User: The target is a bacterial Archease domain-containing protein: MKEIQTGFVILDHPADLGIEAHGKTLAESFEQAALGLMSVIVDLATVEPIQSKKLQLKAADVEQLLVKWLAEILYLYDGQRFVASTFTVTKLAPDQLNATVRGEKLSAAKHLTKLDVKAITYHQLLVCEDEQGARVRVFLDI

The starting minibinder is: NRAAAGLSPEEQEEYGEQARRIWQEEAYADYLRLKARIRAGLPVTRAEYRAAEAARVERFRREHPEYYPFLELLLQ

Co-folded model of the target and the binder:
């Protein structure tokens, strides 16, 4: 990578945003990643978790599963006008995730929306575990 | 949406879900190609990811013209 001593360089479009999430388990890191996603989209303090939805997802590996997990939550918001704010992963295997998400119907009078997220991407995707816990990283197109 | 002309609300939802599904599977296929390079110790840049995304959009438009308007809505 070259450094620029004098002047400036535009390296990237300001078109994406990264989330890095941690938990004691991988399931908790997935929950925190979902919270991170929705915290970008809406002020979570304005969302009451009064309605629940169950999700069952399958994928080829844990990386695809993370992307599908976040993409499903984004679709609840964009496609169903459901603002999820509480996430409980009840099963997490390399190829399967079961969860309950809680939230409510989107209301312009109640919810303070923030940033539009266009897509969940595989750019610089990370899923890892160690003795101290689990960590995931995901970039969003904005 | 002119692409939705003649579709029932249920059909529009089905087309949107199918567009999302196709896009997600194509995105994963692209990731697997780049992941193989990463495992081999070869660098993968942000520009390469974005070039793959642009090519994916064009491939989607060419191969799935009936779903492409719904992809545009998904990505706007």
């Amino acid at each position: 990578m070259k450094e620029i001593q004098t002047g400036f360089v535009i390296l990237d479009h300001p078109a994406d945003l990264g989330i890095e999430a941690h938990g004691k388990t991988l399931a908790e890191s997935f929950e925190q990643a979902a919270l991170g996603l929705m915290s970008v989209i809406v002020d979570l303090a304005t969302v009451e978790p009064i309605q629940s939805k169950k999700l069952q997802l399958k994928a080829a590996d844990v990386e695809q599963l993370l992307v599908k997990w976040l993409a499903e939550i984004l679709y609840l918001y964009d496609g169903q006008r459901f603002v999820a704010s509480t996430f409980t992963v009840t099963k997490l295997a390399p190829d399967q995730l079961n969860a309950t998400v809680r939230g409510e119907k989107l209301s312009a009078a109640k919810h303070l929306t923030k940033l539009d997220v266009k897509a969940i991407t595989y750019h610089q995707l990370l899923v890892c575990e160690d003795e101290q816990g689990a960590r995931v990283r995901v970039f969003l197109d904005i | 949406n002119r692409a939705a002309a003649g579709l029932s609300p249920e059909e529009q939802e089905e087309y949107g879900e199918q567009a999302r599904r196709i896009w997600q599977e194509e995105a994963y296929a692209d990731y697997l190609r780049l992941k193989a390079r990463i495992r081999a110790g070869l660098p993968v840049t942000r520009a390469e990811y974005r070039a793959a995304e642009a090519a994916r959009v064009e491939r989607f438009r060419r191969e799935h013209p009936e779903y492409y308007p719904f992809l545009e809505l998904l990505l706007q």

Reply: All structures and binding outcomes here are computational estimates, and none has been measured.

User: Does the binder with L34Y bind less well than the starting sequence?

Reply: No, it is predicted to bind better, and becomes the parent sequence. Neither leucine nor tyrosine at this first-helix position keeps a steady hold on the target, so contacts don't explain the gain.

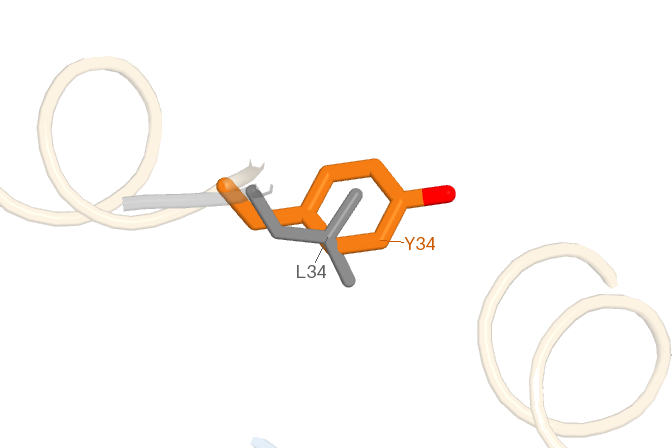
L34Y, with the old side chain gray and the new one orange; target residues, blue in close-ups, are too distant to appear here. Each close-up shows one of several predicted models, with close polar atoms joined by dashes; the text follows the consensus of the predictions, so the two can differ.

User: Are E17F, Y28R and V44Y together likely to reinforce the interaction?

Reply: No, they likely undermine it severely, so the parent stays. Binder Y28 packs against target A60, D61, Q64 and Y122 and hydrogen-bonds to D61, while E17 and V44 only graze the target. The variant cannot be placed reliably. Losing the ring is a plausible cause, but this step doesn't isolate it.

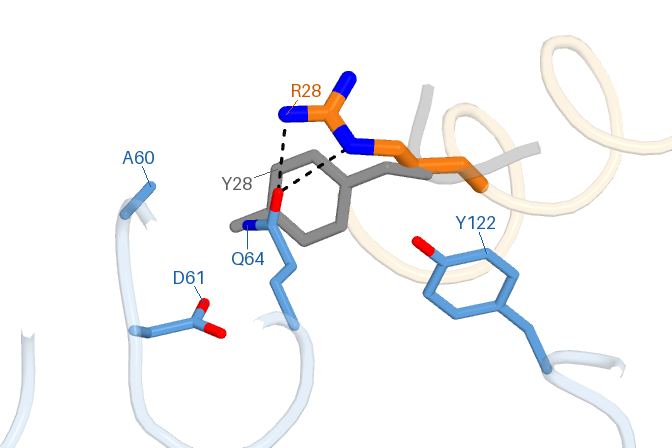
Y28R beside target A60, D61, Q64 and Y122.

User: Weaker or stronger with K35H?

Reply: Much weaker, by prediction, so we keep lysine. It forms a salt bridge with target D61, which the shorter, mostly neutral histidine probably cannot replace, though the variant's position is uncertain.

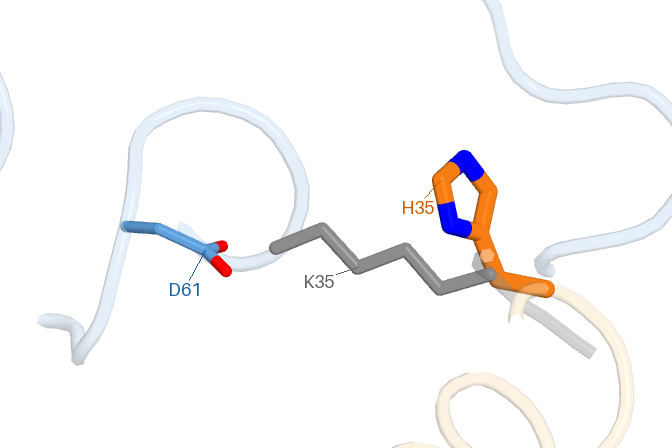
K35H laid onto the earlier pose, near target D61.

User: Does Y28D give the target a stronger partner?

Reply: No, a weaker one is predicted, and Y28 stays. No dependable pose emerges, but aspartate would remove the ring's packing and put a negative charge near target D61.

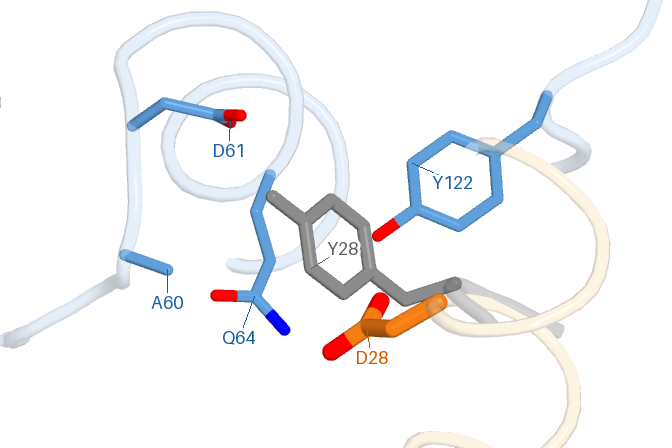
Y28D laid onto the earlier pose, with target A60, D61, Q64 and Y122.

User: Does the R39F variant bind less well than the parent?

Reply: Yes, far less well in the prediction, so it is dropped. Binder R39 has no lasting target contact and the variant's placement is unclear, leaving the loss unexplained.

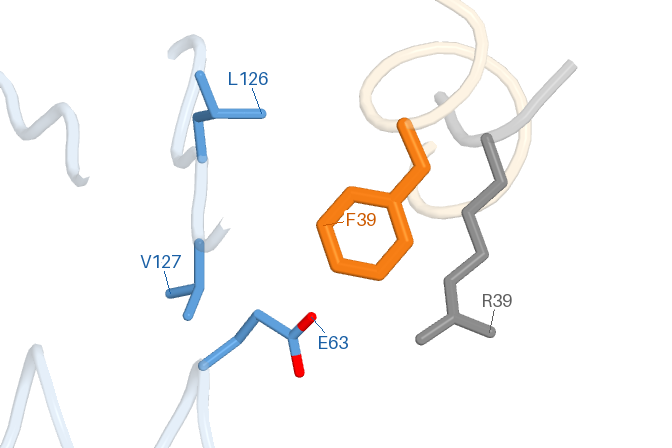
R39F with target E63, L126 and V127.

User: Is Y31H likely to reinforce the interaction?

Reply: Yes, likely reinforced, and it joins the parent. The tyrosine rests against target E63 and Y122. Histidine keeps the Y122 packing and hydrogen-bonds to E63, suggesting that a smaller polar ring suits this acidic neighbor. Binder E25 and K35 also gain salt bridges with target K68 and E63, respectively.

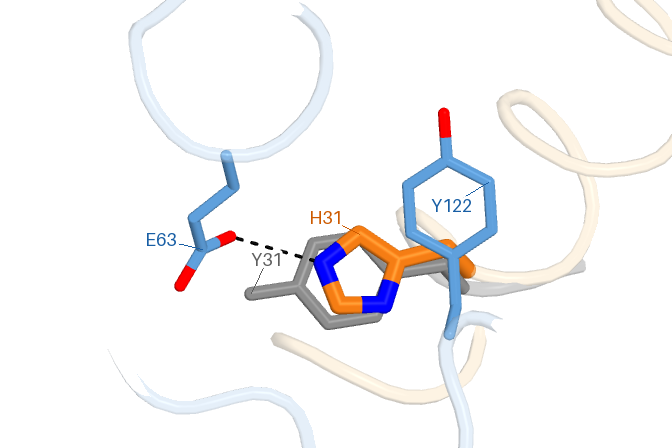
Y31H beside target E63 and Y122.

User: Weaker or stronger with E17D, Y28F and R50H?

Reply: Far weaker, as modelled, and the parent stands. Binder E17 only brushes target Y75, but Y28F removes the hydroxyl available to target D61, and R50H likely sacrifices a second-helix salt bridge with target D141. With the pose unresolved, no single change can be blamed.

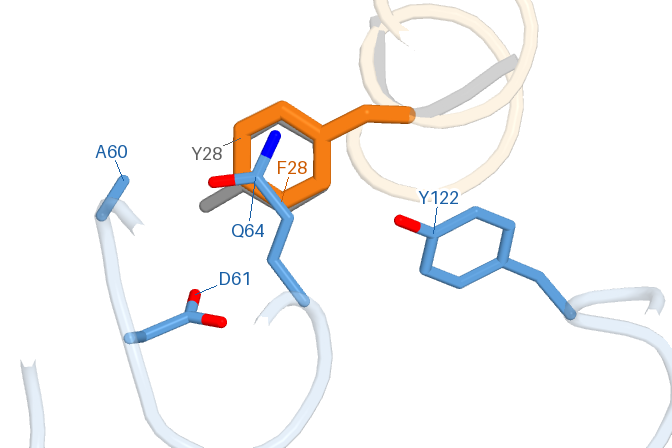
Y28F laid onto the earlier pose, with target A60, D61, Q64 and Y122.

User: Do H31V, Y49F and R50I make a stronger partner?

Reply: No, a much weaker one is expected, so none is kept. In the parent, H31 bonds to target E63, Y49 lies against target T121 and H123, and R50 pairs with target D141. The replacements lack polar groups, which may matter, but the variant has no trustworthy pose to inspect.

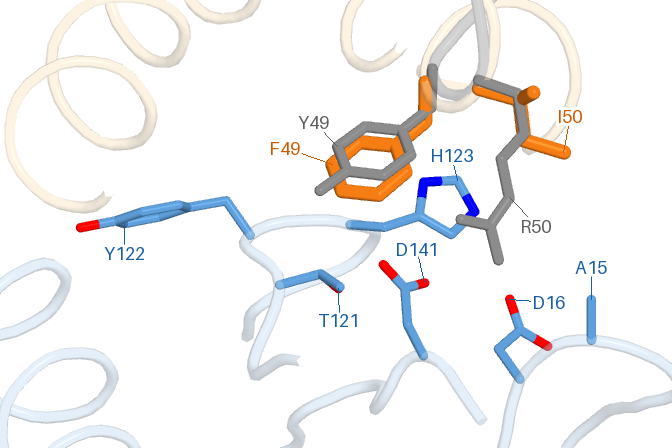
Y49F and R50I laid onto the earlier pose, with target A15, D16, T121, Y122, H123 and D141.

User: Does the Q24L variant bind less well?

Reply: No, it is predicted to bind better, and is carried forward. Glutamine hardly reaches target A71, whereas leucine packs against it, probably a better match for that nonpolar patch of helix. Binder E17 also gains packing and a hydrogen bond with target Y75.

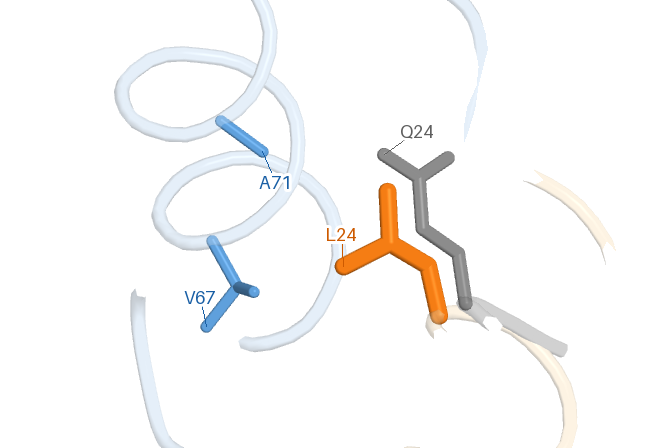
Q24L near target V67 and A71.

User: Are E13R, E17N and A29Q likely to reinforce the interaction?

Reply: Yes, likely reinforced, and all three enter the parent. Where E13 only skims target Y75, R13 hydrogen-bonds to the backbone of target D78 and G79 and packs against D78 and R81, despite R81's like charge. N17 keeps the Y75 packing and bonds to that residue's backbone. Position 29 makes no steady contact either way.

The pose also shifts. Binder R20 trades its salt bridge with target E72 for one with D78 and bonds to the target's K118 backbone, while binder L24 and R46 lose contact with target A71 and D16. The credit belongs to the set.

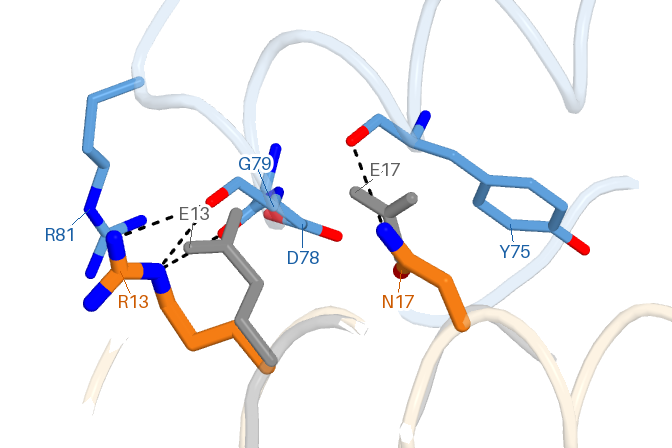
E13R and E17N with target Y75, D78, G79 and R81, the old binder laid onto the new pose.

User: Weaker or stronger with A5E?

Reply: Neither, by prediction, so the parent is unchanged. This binder loop position has no stable target contact with either side chain.

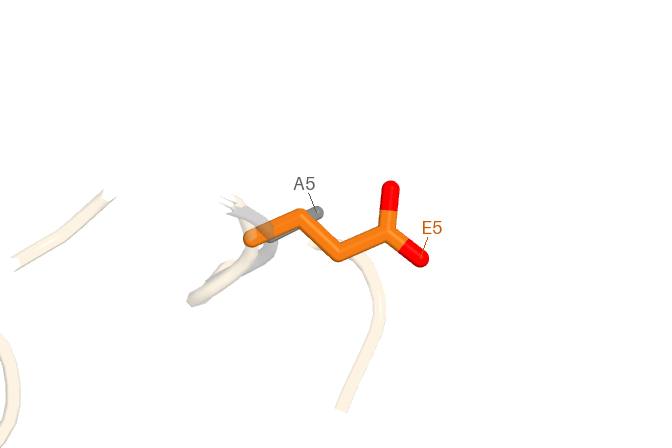
A5E, with no target residue close enough to draw.

User: Do E10N, A27H and Y28F make a stronger partner?

Reply: No, a far weaker one is computed, and they are discarded. N10 loses a faint touch on target G79 and Q80, and H27 adds target T121 to alanine's Y122 contact. F28 retains the tyrosine's packing but loses the hydrogen bond to target D61. That bond may matter, though the other changes could contribute.

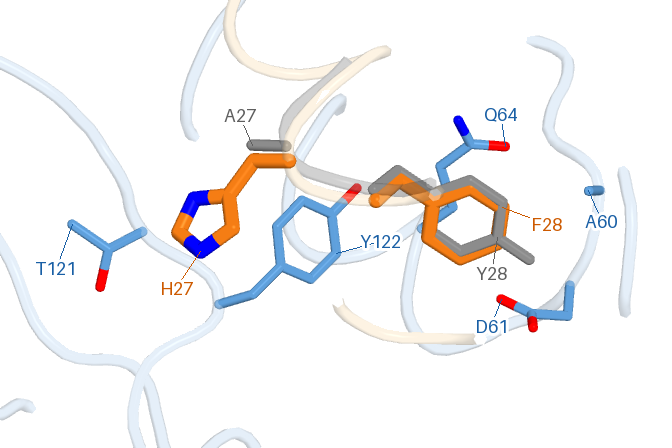
Y28F and A27H with target A60, D61, Q64, T121 and Y122.

User: Does A27V alone bind less well than the parent?

Reply: No, about as well in the prediction, and alanine stays. Both small side chains pack on target Y122, while binder R13 loses its packing on target D78.

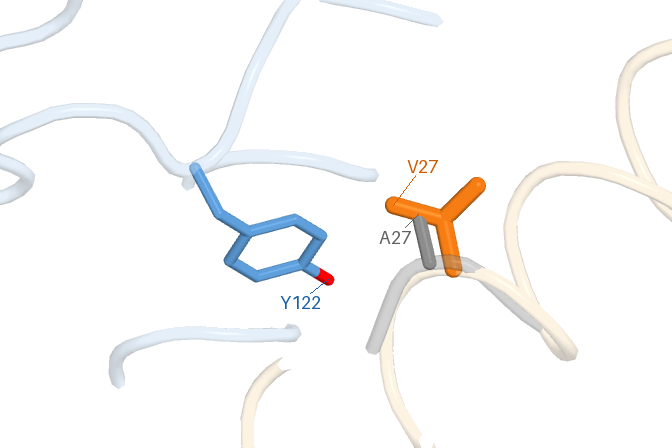
A27V beside target Y122.

User: Is L32E likely to reinforce the interaction?

Reply: No, likely undermined, so L32 remains. Leucine sits at the edge of target D61, while glutamate brings a negative charge close to both D61 and E63. Repulsion probably outweighs the contacts gained elsewhere, including salt bridges from binder K35 and R46 to target D61 and D16.

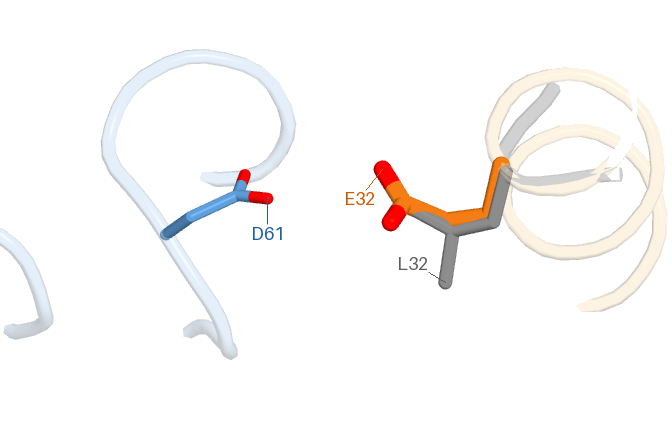
L32E near target D61.

User: Weaker or stronger with Y49I?

Reply: Stronger, as modelled, and it enters the parent. In this pose neither side chain steadily contacts the target. The backbone of binder Q76 gains a hydrogen bond to target K118, so the benefit may be indirect.

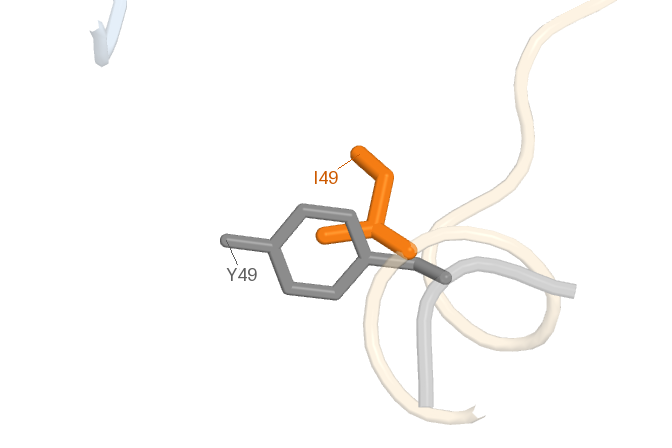
Y49I, with no target residue near enough to show.

User: Does E14T make a stronger partner?

Reply: No, a weaker one is predicted, and E14 stays. The shorter threonine loses glutamate's light touch on target G79 and Q80, and binder R13 stops packing on target D78. A27V loses that packing harmlessly, so the explanation is incomplete.

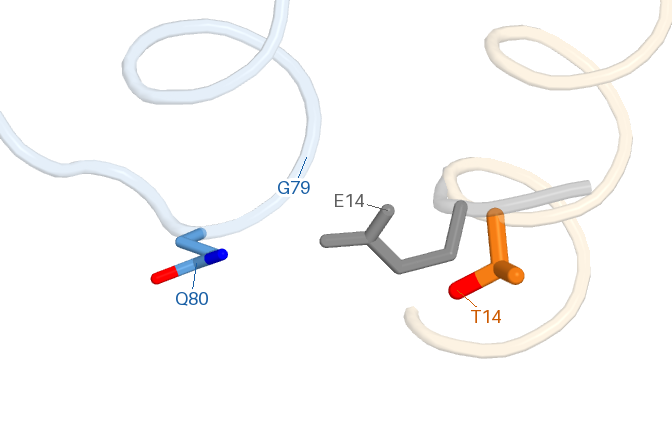
E14T near target G79 and Q80.

User: Does the R13E variant bind less well?

Reply: Yes, less well by prediction, so arginine stays. Glutamate hydrogen-bonds to target Y75 and Q80 but gives up the backbone bonds to D78 and G79. Binder N17 and R20 also lose their bonds to the target backbone, and binder R21 leaves target Y75. Arginine seems to support this whole network.

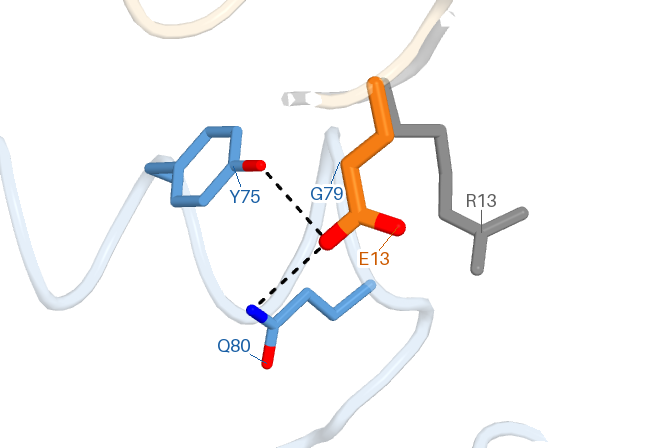
R13E with target Y75, G79 and Q80, the old binder laid onto the new pose.

User: Is E10S likely to reinforce the interaction?

Reply: No, it likely leaves it as is, and the parent stays. Both side chains merely brush target G79.

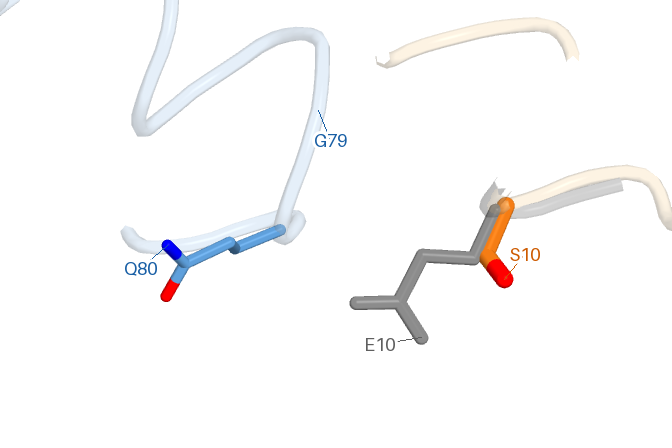
E10S near target G79 and Q80.

User: Which design is best overall?

Reply: The one carrying E13R, E17N, Q24L, A29Q, Y31H, L34Y and Y49I. It is predicted to bind far better than the start, with a confidently modelled interface.

Its sequence is: NRAAAGLSPEEQREYGNQARRIWLEEAYQDHLRYKARIRAGLPVTRAEIRAAEAARVERFRREHPEYYPFLELLLQ

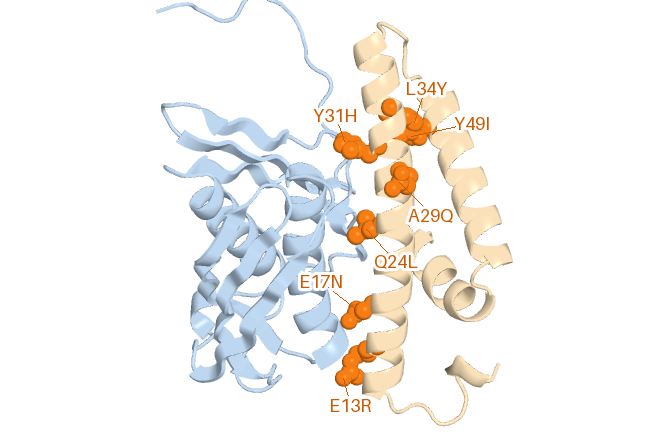
The final complex, with the target pale blue, the binder pale orange and changed side chains as orange spheres.

User: What does this target want from a binder?

Reply: The predictions favor an interface carried by the binder's first helix. At one end, R13 and N17 bond to the target backbone at Y75, D78 and G79, while R20 and R21 pair with target D78 and E72. In the middle, they favor nonpolar L24, finally against target V67, and alanine or valine at 27 against target Y122. Further along, they favor Y28 for both packing and bonding to target D61, a polar ring at 31 and lysine at 35, both facing target E63.

They disfavor acidic residues at binder positions 13, 28 and 32, and histidine at 35. Positions 5 and 10 tolerate the single changes tried, but a lack of contacts doesn't make a position safe: Y34 and I49 help in the predictions, while F39 hurts badly.